The target is the polymerase beta nucleotidyltransferase domain-containing protein from Methanohalophilus halophilus.

Target sequence: MITFCQRNDIAFLGLFGSFSRREQTRDSDIDLLVSFSETKSLIDHIRMEEELEDLLGIKVDLVTEKSLSPYISSHIRQDLKILYCEG

Starting nanobody, numbered sequentially along the chain: EVQLVESGGGVVQPGGSLRLSCAASGSIDDILVMAWYRQAPGKQRELVALINMFGSIKSADSVKGRFTISRVNAKDTVYLQMNSLRPEDTALYYCYMLATRGSLAIEYWGQGTLVTVSS

Co-folded model of the target and the binder:
Amino acid sequence: MITFCQRNDIAFLGLFGSFSRREQTRDSDIDLLVSFSETKSLIDHIRMEEELEDLLGIKVDLVTEKSLSPYISSHIRQDLKILYCEG
Amino acid sequence: EVQLVESGGGVVQPGGSLRLSCAASGSIDDILVMAWYRQAPGKQRELVALINMFGSIKSADSVKGRFTISRVNAKDTVYLQMNSLRPEDTALYYCYMLATRGSLAIEYWGQGTLVTVSS
């Protein structure tokens, strides 16, 4: 995971949603919040989701911090479990 | 402090079997993923098998039908049963767990247990 984050210019990776609240079911996607230190393409995003699914064995919903409104972002951060943070 | 304690590695002839075990010591909230990785000399570390918290399993194609991952639901313990061993299975095998602890989700790695399949 740390190596994955470093290779992909990830500044932050955190777990949120049903898995962070222990409400997950067998059909739940694992929700990950991400921010990058460099610009990433849509192709990069899809590749990273697939690699994370391979690493975790669970379907991944990779959500960028930029895509969230400030209100939704503050709610997510209350439940957030930090997986990686550069520096 | 959480530590992963691995055991079961050794030297075995081709066609033989070994059972690896790994247990977490210390305080952990939830274990989301347990896995075994391996690294042969001069190669990159690769996933061997993974079991998630719902019991779903994923294995590398090279070990399907030969290696079986399992976990004990009431304990923080993961096993790898390795059958029909081949010389190309020779590697350092690492236990891996992804777990929550407070406001963190932490990856834990074992120190590795050596498996040698001598021809």
């Amino acid at each position: 995971m740390i190596t994955f984050c470093q290779r992909n210019d990830i500044a932050f990776l955190g777990l949120f949603g049903s898995f962070s609240r222990r409400e997950q079911t067998r059909d739940s996607d694992i929700d990950l919040l991400v921010s990058f230190s460099e610009t990433k393409s849509l192709i990069d995003h899809i590749r990273m989701e697939e690699e994370l699914e391979d690493l975790l064995g669970i379907k991944v919903d990779l959500v960028t911090e930029k895509s969230l409104s400030p209100y939704i972002s503050s709610h997510i951060r209350q439940d957030l479990k930090i997986l990686y943070c550069e520096g | 402090e959480v530590q992963l304690v691995e055991s079961g590695g050794g030297v075995v002839q081709p066609g033989g079997s070994l059972r690896l075990s790994c247990a977490a010591s210390g305080s952990i909230d939830d274990i989301l993923v347990m896995a075994w990785y391996r690294q042969a000399p001069g190669k990159q570390r690769e996933l061997v098998a993974l079991i998630n918290m719902f019991g779903s399993i994923k294995s590398a194609d090279s070990v399907k039908g030969r290696f079986t991952i399992s976990r004990v639901n009431a304990k923080d313990t993961v096993y790898l049963q390795m059958n029909s061993l081949r010389p190309e299975d020779t590697a350092l095998y690492y236990c891996y767990m992804l777990a929550t602890r407070g406001s963190l989700a932490i990856e834990y790695w074992g120190q590795g247990t050596l498996v040698t399949v001598s021809s």

All structures and outcomes here are computed predictions, not experimental measurements.

## Trial 1: binder position 54

Following F to D at position 54, the nanobody is predicted to bind more weakly. The original CDR2 ring rests against target F19 and the loop residues Q24, T25 and R26. The variant cannot be docked reliably, but a small, charged side chain probably fails to cover that surface, even with an arginine nearby. The starting design remains the reference.

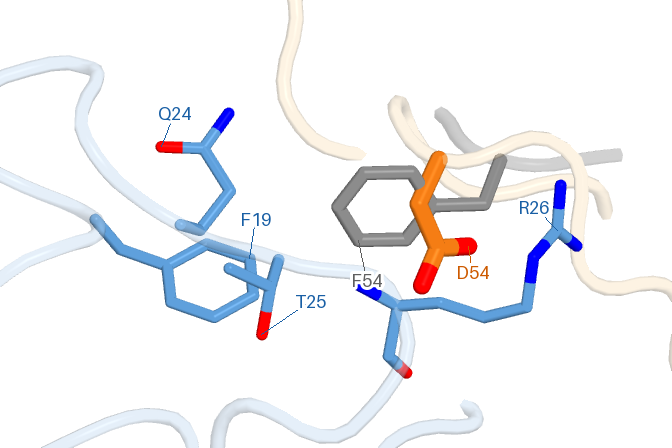
F to D at position 54 near target F19, Q24, T25 and R26, with the old side chain gray, the new one orange and target residues blue. These views use one predicted model apiece and draw its polar contacts as dashes; some don't hold up in repeat predictions, and the text doesn't count them.

## Trial 2: binder position 105

Should the binder carry A to T at position 105, its predicted affinity rises. This CDR3 alanine touches target L83 and forms a backbone-to-backbone hydrogen bond with target I82, both in a strand. Threonine keeps these and adds a hydrogen bond to the backbone of target K81. That bond or the extra bulk could explain the gain. This variant becomes the reference.

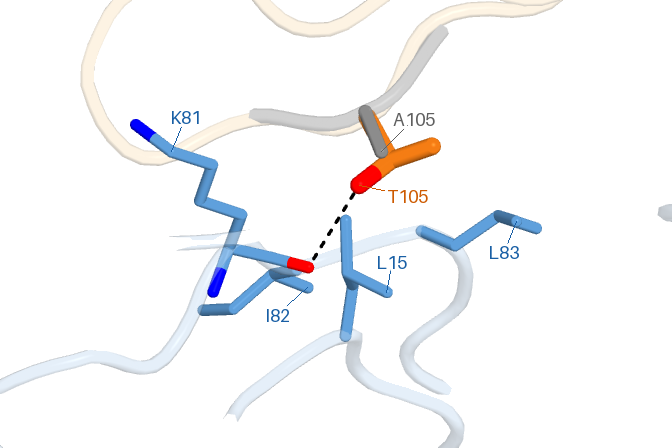
A to T at position 105 beside target L15, K81, I82 and L83.

## Trial 3: binder positions 53 and 105

The variant with M to L at position 53 and T to L at position 105 is predicted to outperform the reference. In CDR2, L53 meets target F19 and Q24 just as methionine does. Binder L105 gives up the hydrogen bond to target K81 but still engages I82 and L83, so that bond appears dispensable. Better hydrophobic filling is plausible, though neither change can be credited alone. Both carry forward.

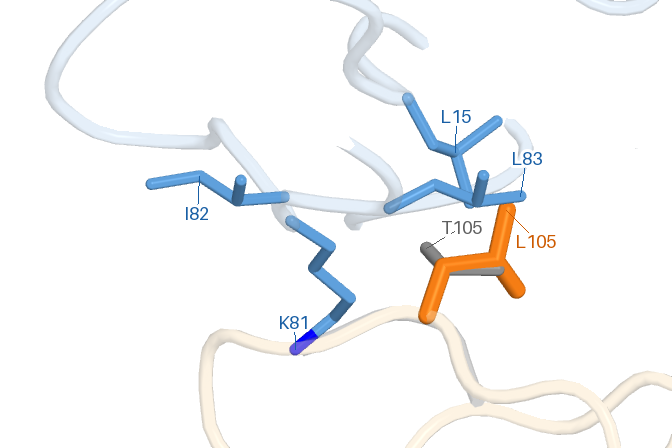
T to L at position 105 beside target L15, K81, I82 and L83.

## Trial 4: binder position 52

After N to D at position 52, modelled binding is weaker. Both CDR2 side chains touch target I58, but only asparagine hydrogen-bonds to the backbone of target G57. Aspartate lacks the amide donor, which likely matters here. Binder V33 and F54 also lose contact with target L56 and F19 respectively, despite gains nearby. N52 stays.

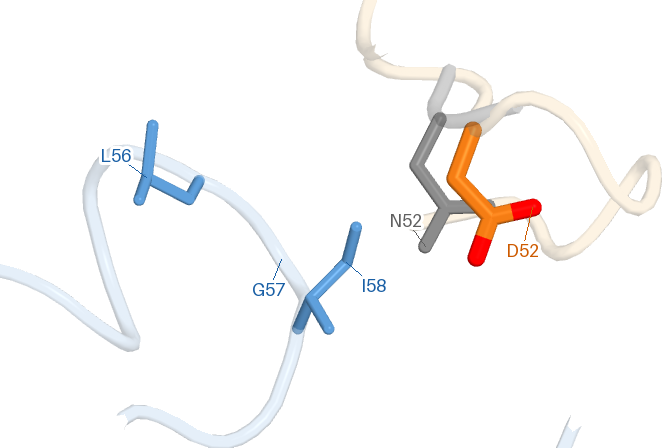
N to D at position 52 near target L56, G57 and I58.

## Trial 5: binder positions 32 and 105

With L to P at position 32 and L to V at position 105, expected affinity falls. The CDR1 leucine only grazes target L15 and I30, whereas proline reaches target F19. Valine keeps the pairing with target I82 and touches L15, K81 and L83. These richer contacts do not explain the loss, though proline may strain its loop. Neither change is kept.

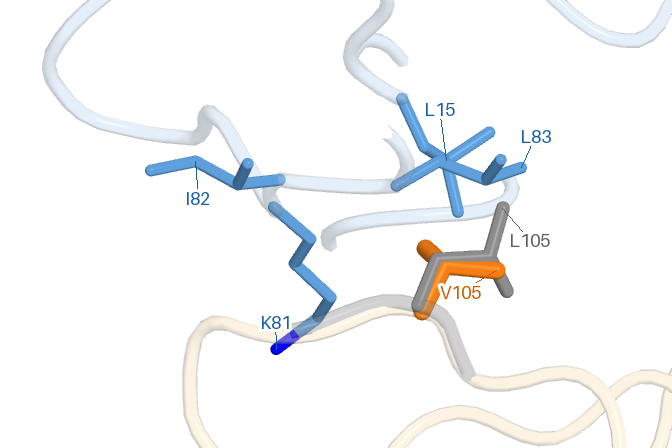
L to V at position 105 beside target L15, K81, I82 and L83.

## Trial 6: binder positions 98 and 100

Combining L to M at position 98 with T to N at position 100 gives a variant predicted to perform far worse than the reference. Within CDR3, L98 skims target M1, L56 and L83, while methionine settles against L56. Asparagine meets target K81 as threonine does. Nothing in these contacts accounts for such a drop, and both changes are discarded.

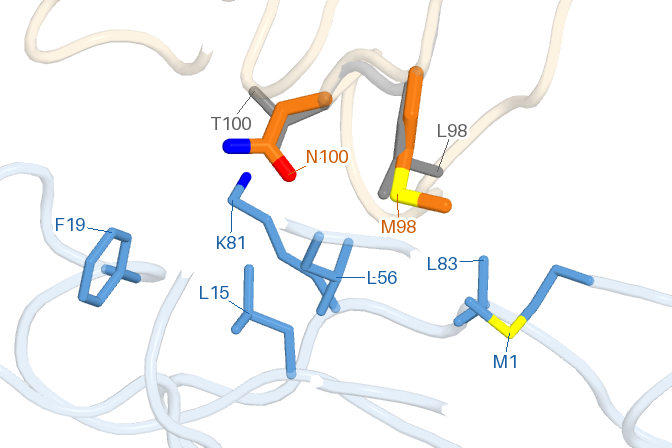
L to M at position 98 and T to N at position 100, with target M1, L15, F19, L56, K81 and L83.

## Trial 7: binder position 54

Following F to M at position 54, predicted binding is about as strong as before. Methionine retains contact with target F19 and R26 but loses Q24, T25 and a backbone hydrogen bond to R26. Meanwhile, binder N52 gains a bond to the backbone of target L56. Given the aspartate result, hydrophobic bulk seems more important here than an aromatic ring. The reference keeps F54.

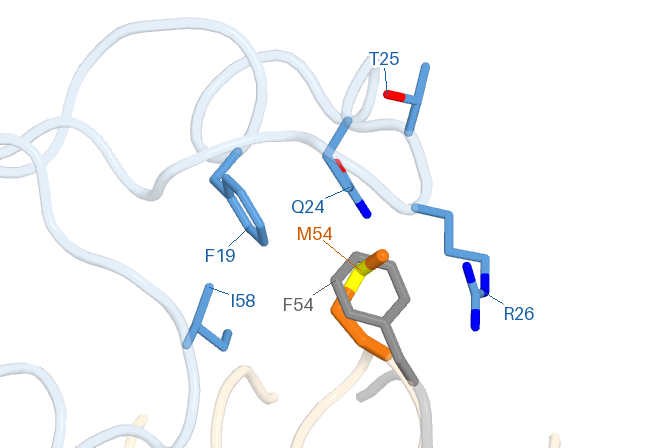
F to M at position 54 among target F19, Q24, T25, R26 and I58.

## Trial 8: binder positions 52 and 105

If the binder carries N to Y at position 52 and L to V at position 105, its computed affinity falls sharply. Tyrosine spreads over target F19, I30 and I58 but loses the hydrogen bond to G57, and binder L53 comes off target F19. Valine makes the same contacts as in trial 5. The lost bond echoes the aspartate at 52, although valine may share the blame. The reference stands.

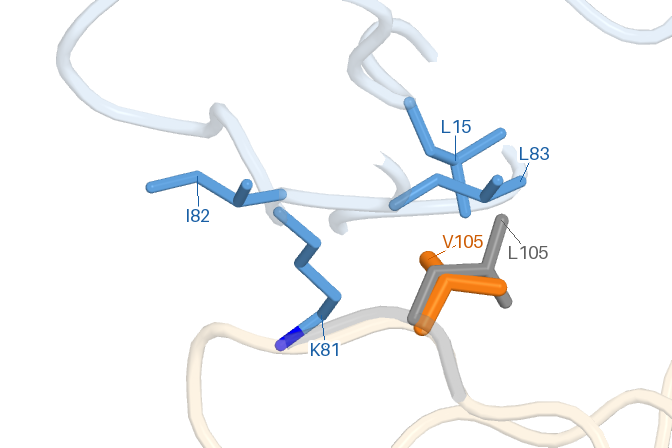
L to V at position 105 with target L15, K81, I82 and L83.

## Trial 9: binder positions 30 and 105

The variant with D to K at position 30 and L to W at position 105 is predicted to fare far worse than the reference. It has no trustworthy bound structure to inspect. D30 in CDR1 forms a salt bridge with target R22, which lysine would be expected to repel, and tryptophan may crowd leucine's place beside target L83. Either could be responsible, and neither is kept.

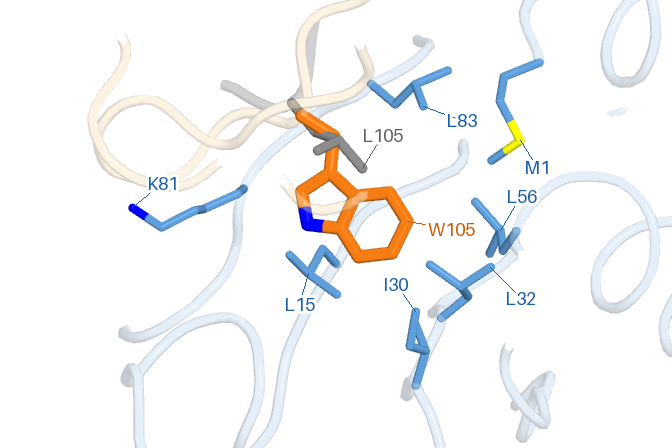
L to W at position 105, laid onto the earlier design's pose, with target L15, I30, L32, K81 and L83.

## Trial 10: binder position 107

After E to F at position 107, the nanobody is predicted to bind much more weakly. This CDR3 glutamate lies against target M1 and hydrogen-bonds to the backbone of M1 and I2. The variant's placement is uncertain, but a phenyl ring cannot make those bonds, which suggests they are an important anchor. E107 stays.

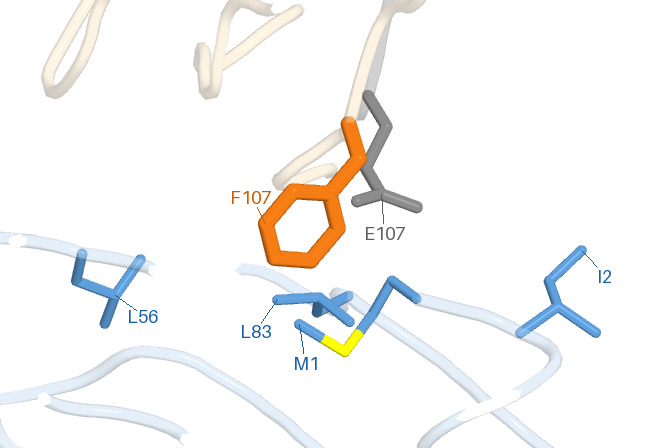
E to F at position 107 near target M1, I2, L56 and L83.

## Trial 11: binder position 50

With L to T at position 50, expected affinity rises. The CDR2 leucine leans on target L56, whereas threonine touches the neighboring helix residue L55 and hydrogen-bonds to its backbone. Binder V33 and L47 also reach target L55, and binder N52 bonds to the backbone of target L56. Binder L53 and F54 both release target Q24. The smaller, polar side chain seems to let the nanobody sit closer to the helix end, and this is the new reference.

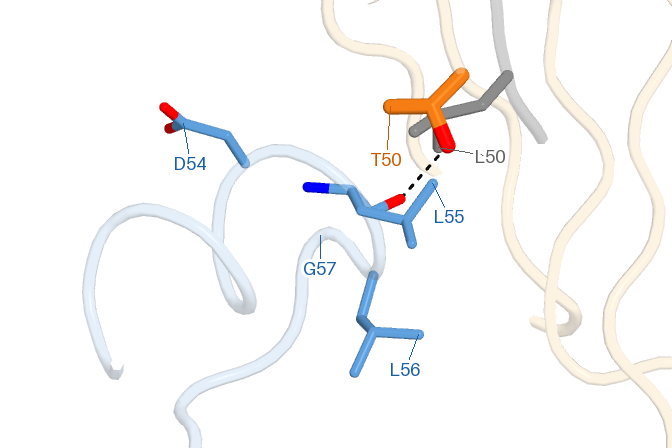
L to T at position 50 beside target D54, L55, L56 and G57.

## Trial 12: binder positions 30 and 54

Pairing D to A at position 30 with F to Y at position 54 is predicted to perform far worse than the reference. Alanine touches target R22 but cannot form the salt bridge. Tyrosine keeps contact with target F19, R26 and I58, with a hydrogen bond to the T25 backbone replacing the one to R26. Binder T50 also loses its bond to target L55. The missing charge is a reasonable suspect, but it is not isolated. Both changes are dropped.

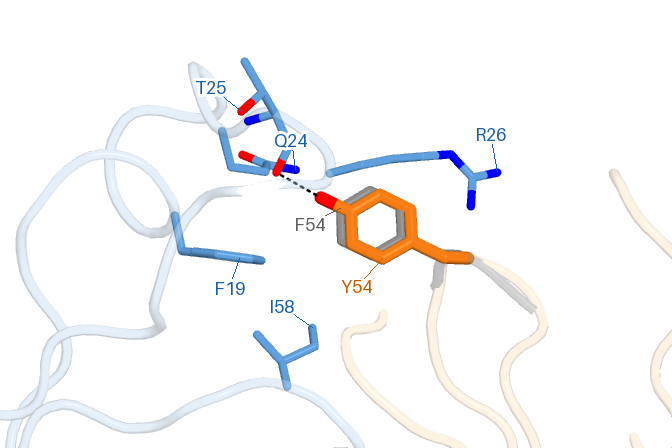
F to Y at position 54 among target F19, Q24, T25, R26 and I58.

## Trial 13: binder position 98

Following L to I at position 98, modelled binding weakens. Isoleucine keeps leucine's contact with target M1 and adds L55, while binder Y96 bonds to the M1 backbone. However, binder V33 loses target L55. The earlier branch in the side chain may disturb neighboring packing, though the contacts give no clear answer. L98 stays.

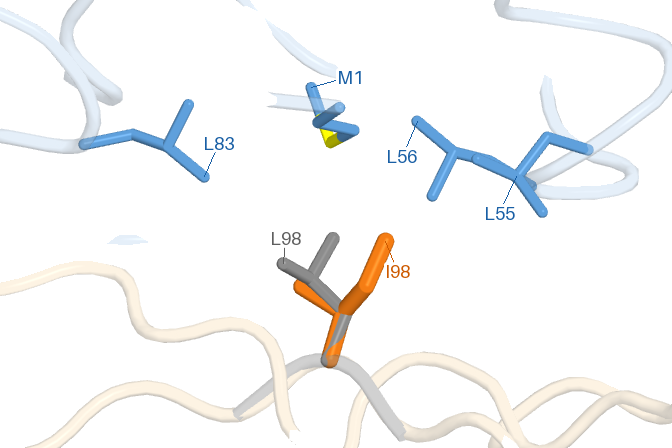
L to I at position 98 near target M1, L55, L56 and L83.

## Trial 14: binder positions 102 and 104

Should the binder carry G to A at position 102 and L to V at position 104, its predicted affinity drops steeply. Alanine preserves glycine's backbone hydrogen bond to target K81, and valine, like leucine, only brushes target K81 and I82. The contacts leave the loss unexplained. Both changes restrict backbone freedom, so CDR3 may adopt its bound shape less easily. Neither carries forward.

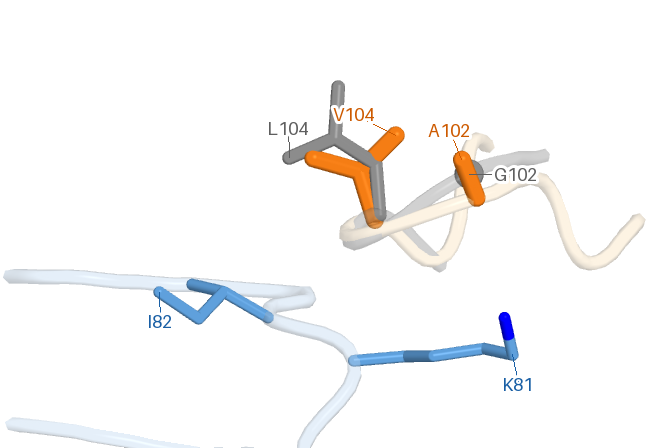
G to A at position 102 and L to V at position 104 beside target K81 and I82.

## Trial 15: binder position 105

On its own, L to W at position 105 is predicted to perform far worse than the reference. Leucine here nestles among target L15, K81 and L83. Tryptophan keeps the pairing with target I82 but trades K81 for target L32, while binder L53 and T100 lose target F19 and K81 respectively. The ring is probably too large, which could also account for trial 9. The reference is unchanged.

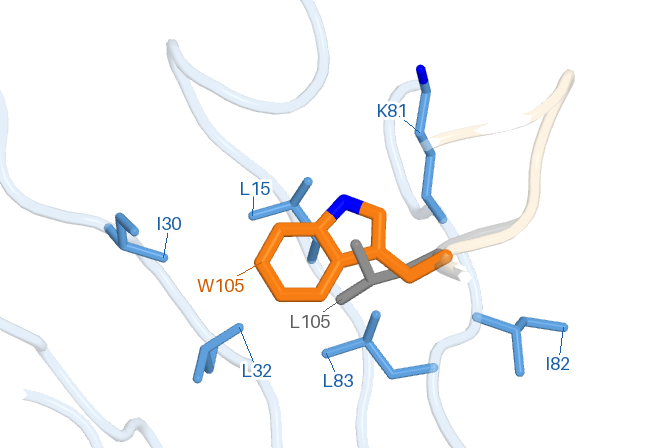
L to W at position 105 among target L15, I30, L32, K81, I82 and L83.

## Trial 16: binder position 105

After L to G at position 105, computed binding is weaker. The backbone bond to target I82 survives, but the packing against target L15, K81 and L83 disappears. Together with the tryptophan result, this suggests a hydrophobic site that needs filling but has limited room. L105 stays.

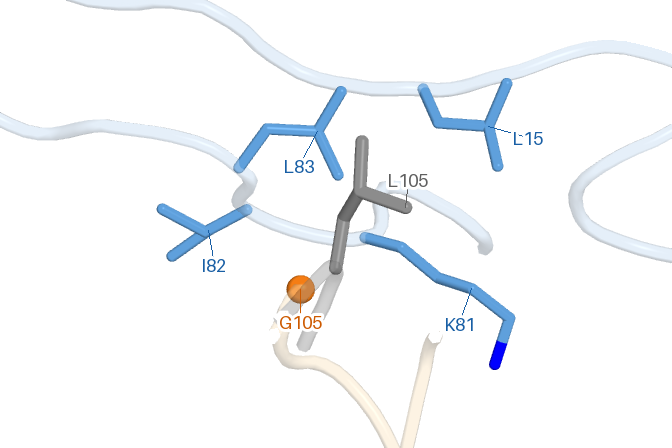
L to G at position 105 beside target L15, K81, I82 and L83.

## Trial 17: binder positions 103 and 107

With S to G at position 103 and E to D at position 107, expected affinity falls greatly. No dependable complex emerges. In the reference, S103 in CDR3 pairs its backbone with target I82, and E107 bonds to the backbone of target M1 and I2. Glycine could loosen the pairing, and aspartate may be too short to reach, but their effects cannot be separated. Neither is kept.

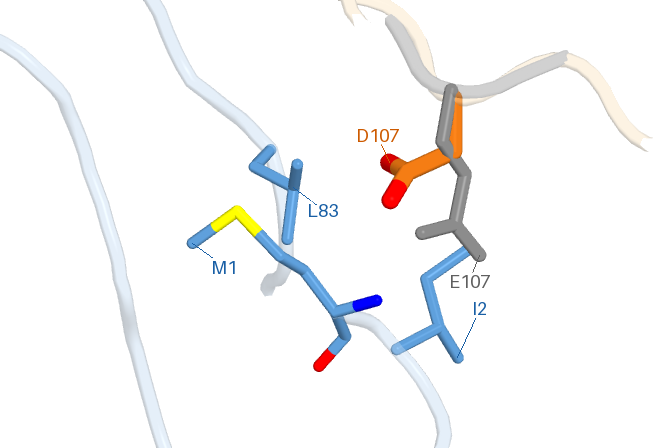
E to D at position 107, laid onto the earlier design's pose, with target M1, I2 and L83.

## Trial 18: binder position 33

The variant with V to R at position 33 is predicted to do far worse than the reference. This CDR1 valine sits against target L55 and L56. The model cannot place the variant with confidence, but a long, charged side chain likely fits poorly against those leucines. V33 stays.

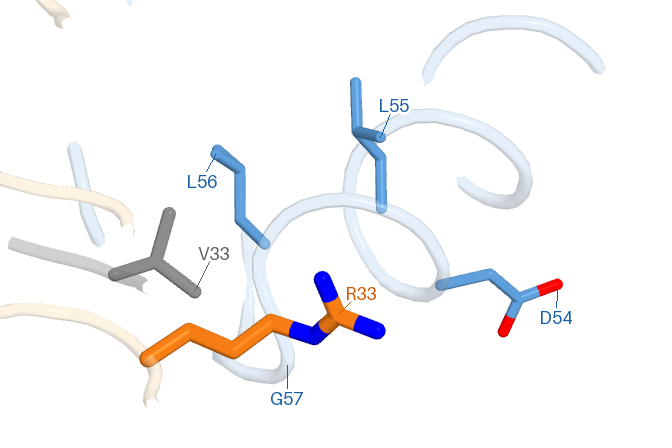
V to R at position 33 near target D54, L55, L56 and G57.

## Trial 19: binder position 33

Following V to M at position 33, predicted binding weakens. Methionine holds target L55 but loses L56. Binder L47 and T50 both come away from target L55, and the T50 hydrogen bond goes too. Like arginine, methionine is longer than valine, so hydrophobicity alone seems insufficient in this tight spot. The reference stands.

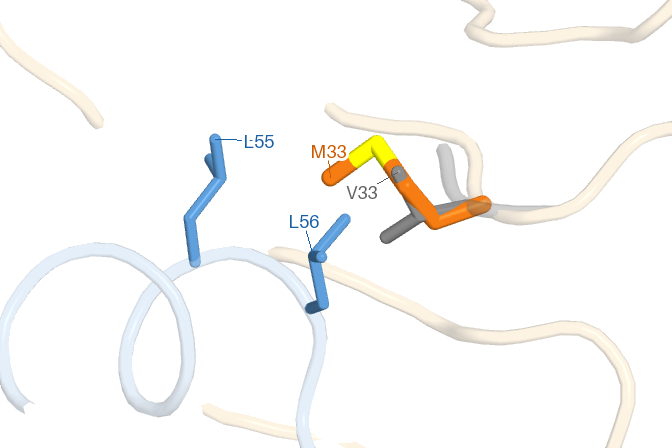
V to M at position 33 beside target L55 and L56.

## What the predictions favor

The best design is the one from trial 11, carrying L to T at position 50, M to L at position 53 and A to L at position 105. It is predicted to bind far better than the starting nanobody, with a confidently modelled interface.

Final sequence: EVQLVESGGGVVQPGGSLRLSCAASGSIDDILVMAWYRQAPGKQRELVATINLFGSIKSADSVKGRFTISRVNAKDTVYLQMNSLRPEDTALYYCYMLATRGSLLIEYWGQGTLVTVSS

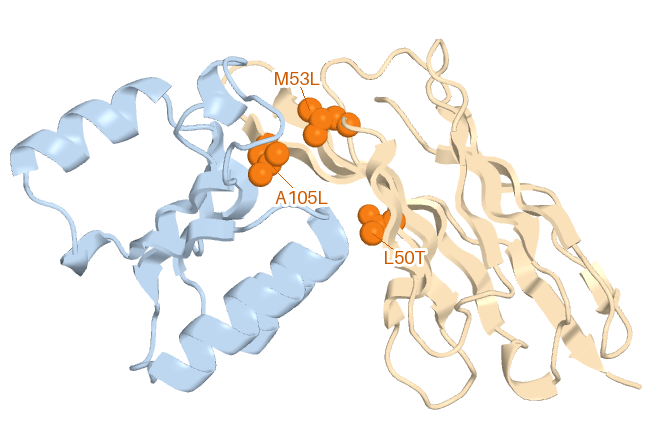
The final complex, with the target pale blue, the binder pale orange and the side chains that differ from the start as orange spheres.

Along the target's K81 to L83 strand, the predictions favor backbone hydrogen bonds from binder positions 102, 103 and 105, with a medium-sized hydrophobic side chain such as leucine at 105. At the target's helix end around L55, they favor a compact valine at binder position 33, threonine at 50 and asparagine at 52, the last two bonding to the target's backbone. Binder framework residues Y37 and L47 add packing there, and binder K58 forms a salt bridge with target D54.

Near target F19, the models favor hydrophobic residues: leucine at binder position 53, and phenylalanine or methionine at 54. They also favor keeping binder E107 against target M1 and I2, L98 beside M1 and, less certainly, D30 opposite target R22.

The changes to avoid, by these predictions, are long side chains at binder position 33, aspartate at 52 or 54, tryptophan or glycine at 105, and phenylalanine at 107. Even conservative changes in CDR3 call for caution, since several add contacts yet lower the predicted affinity.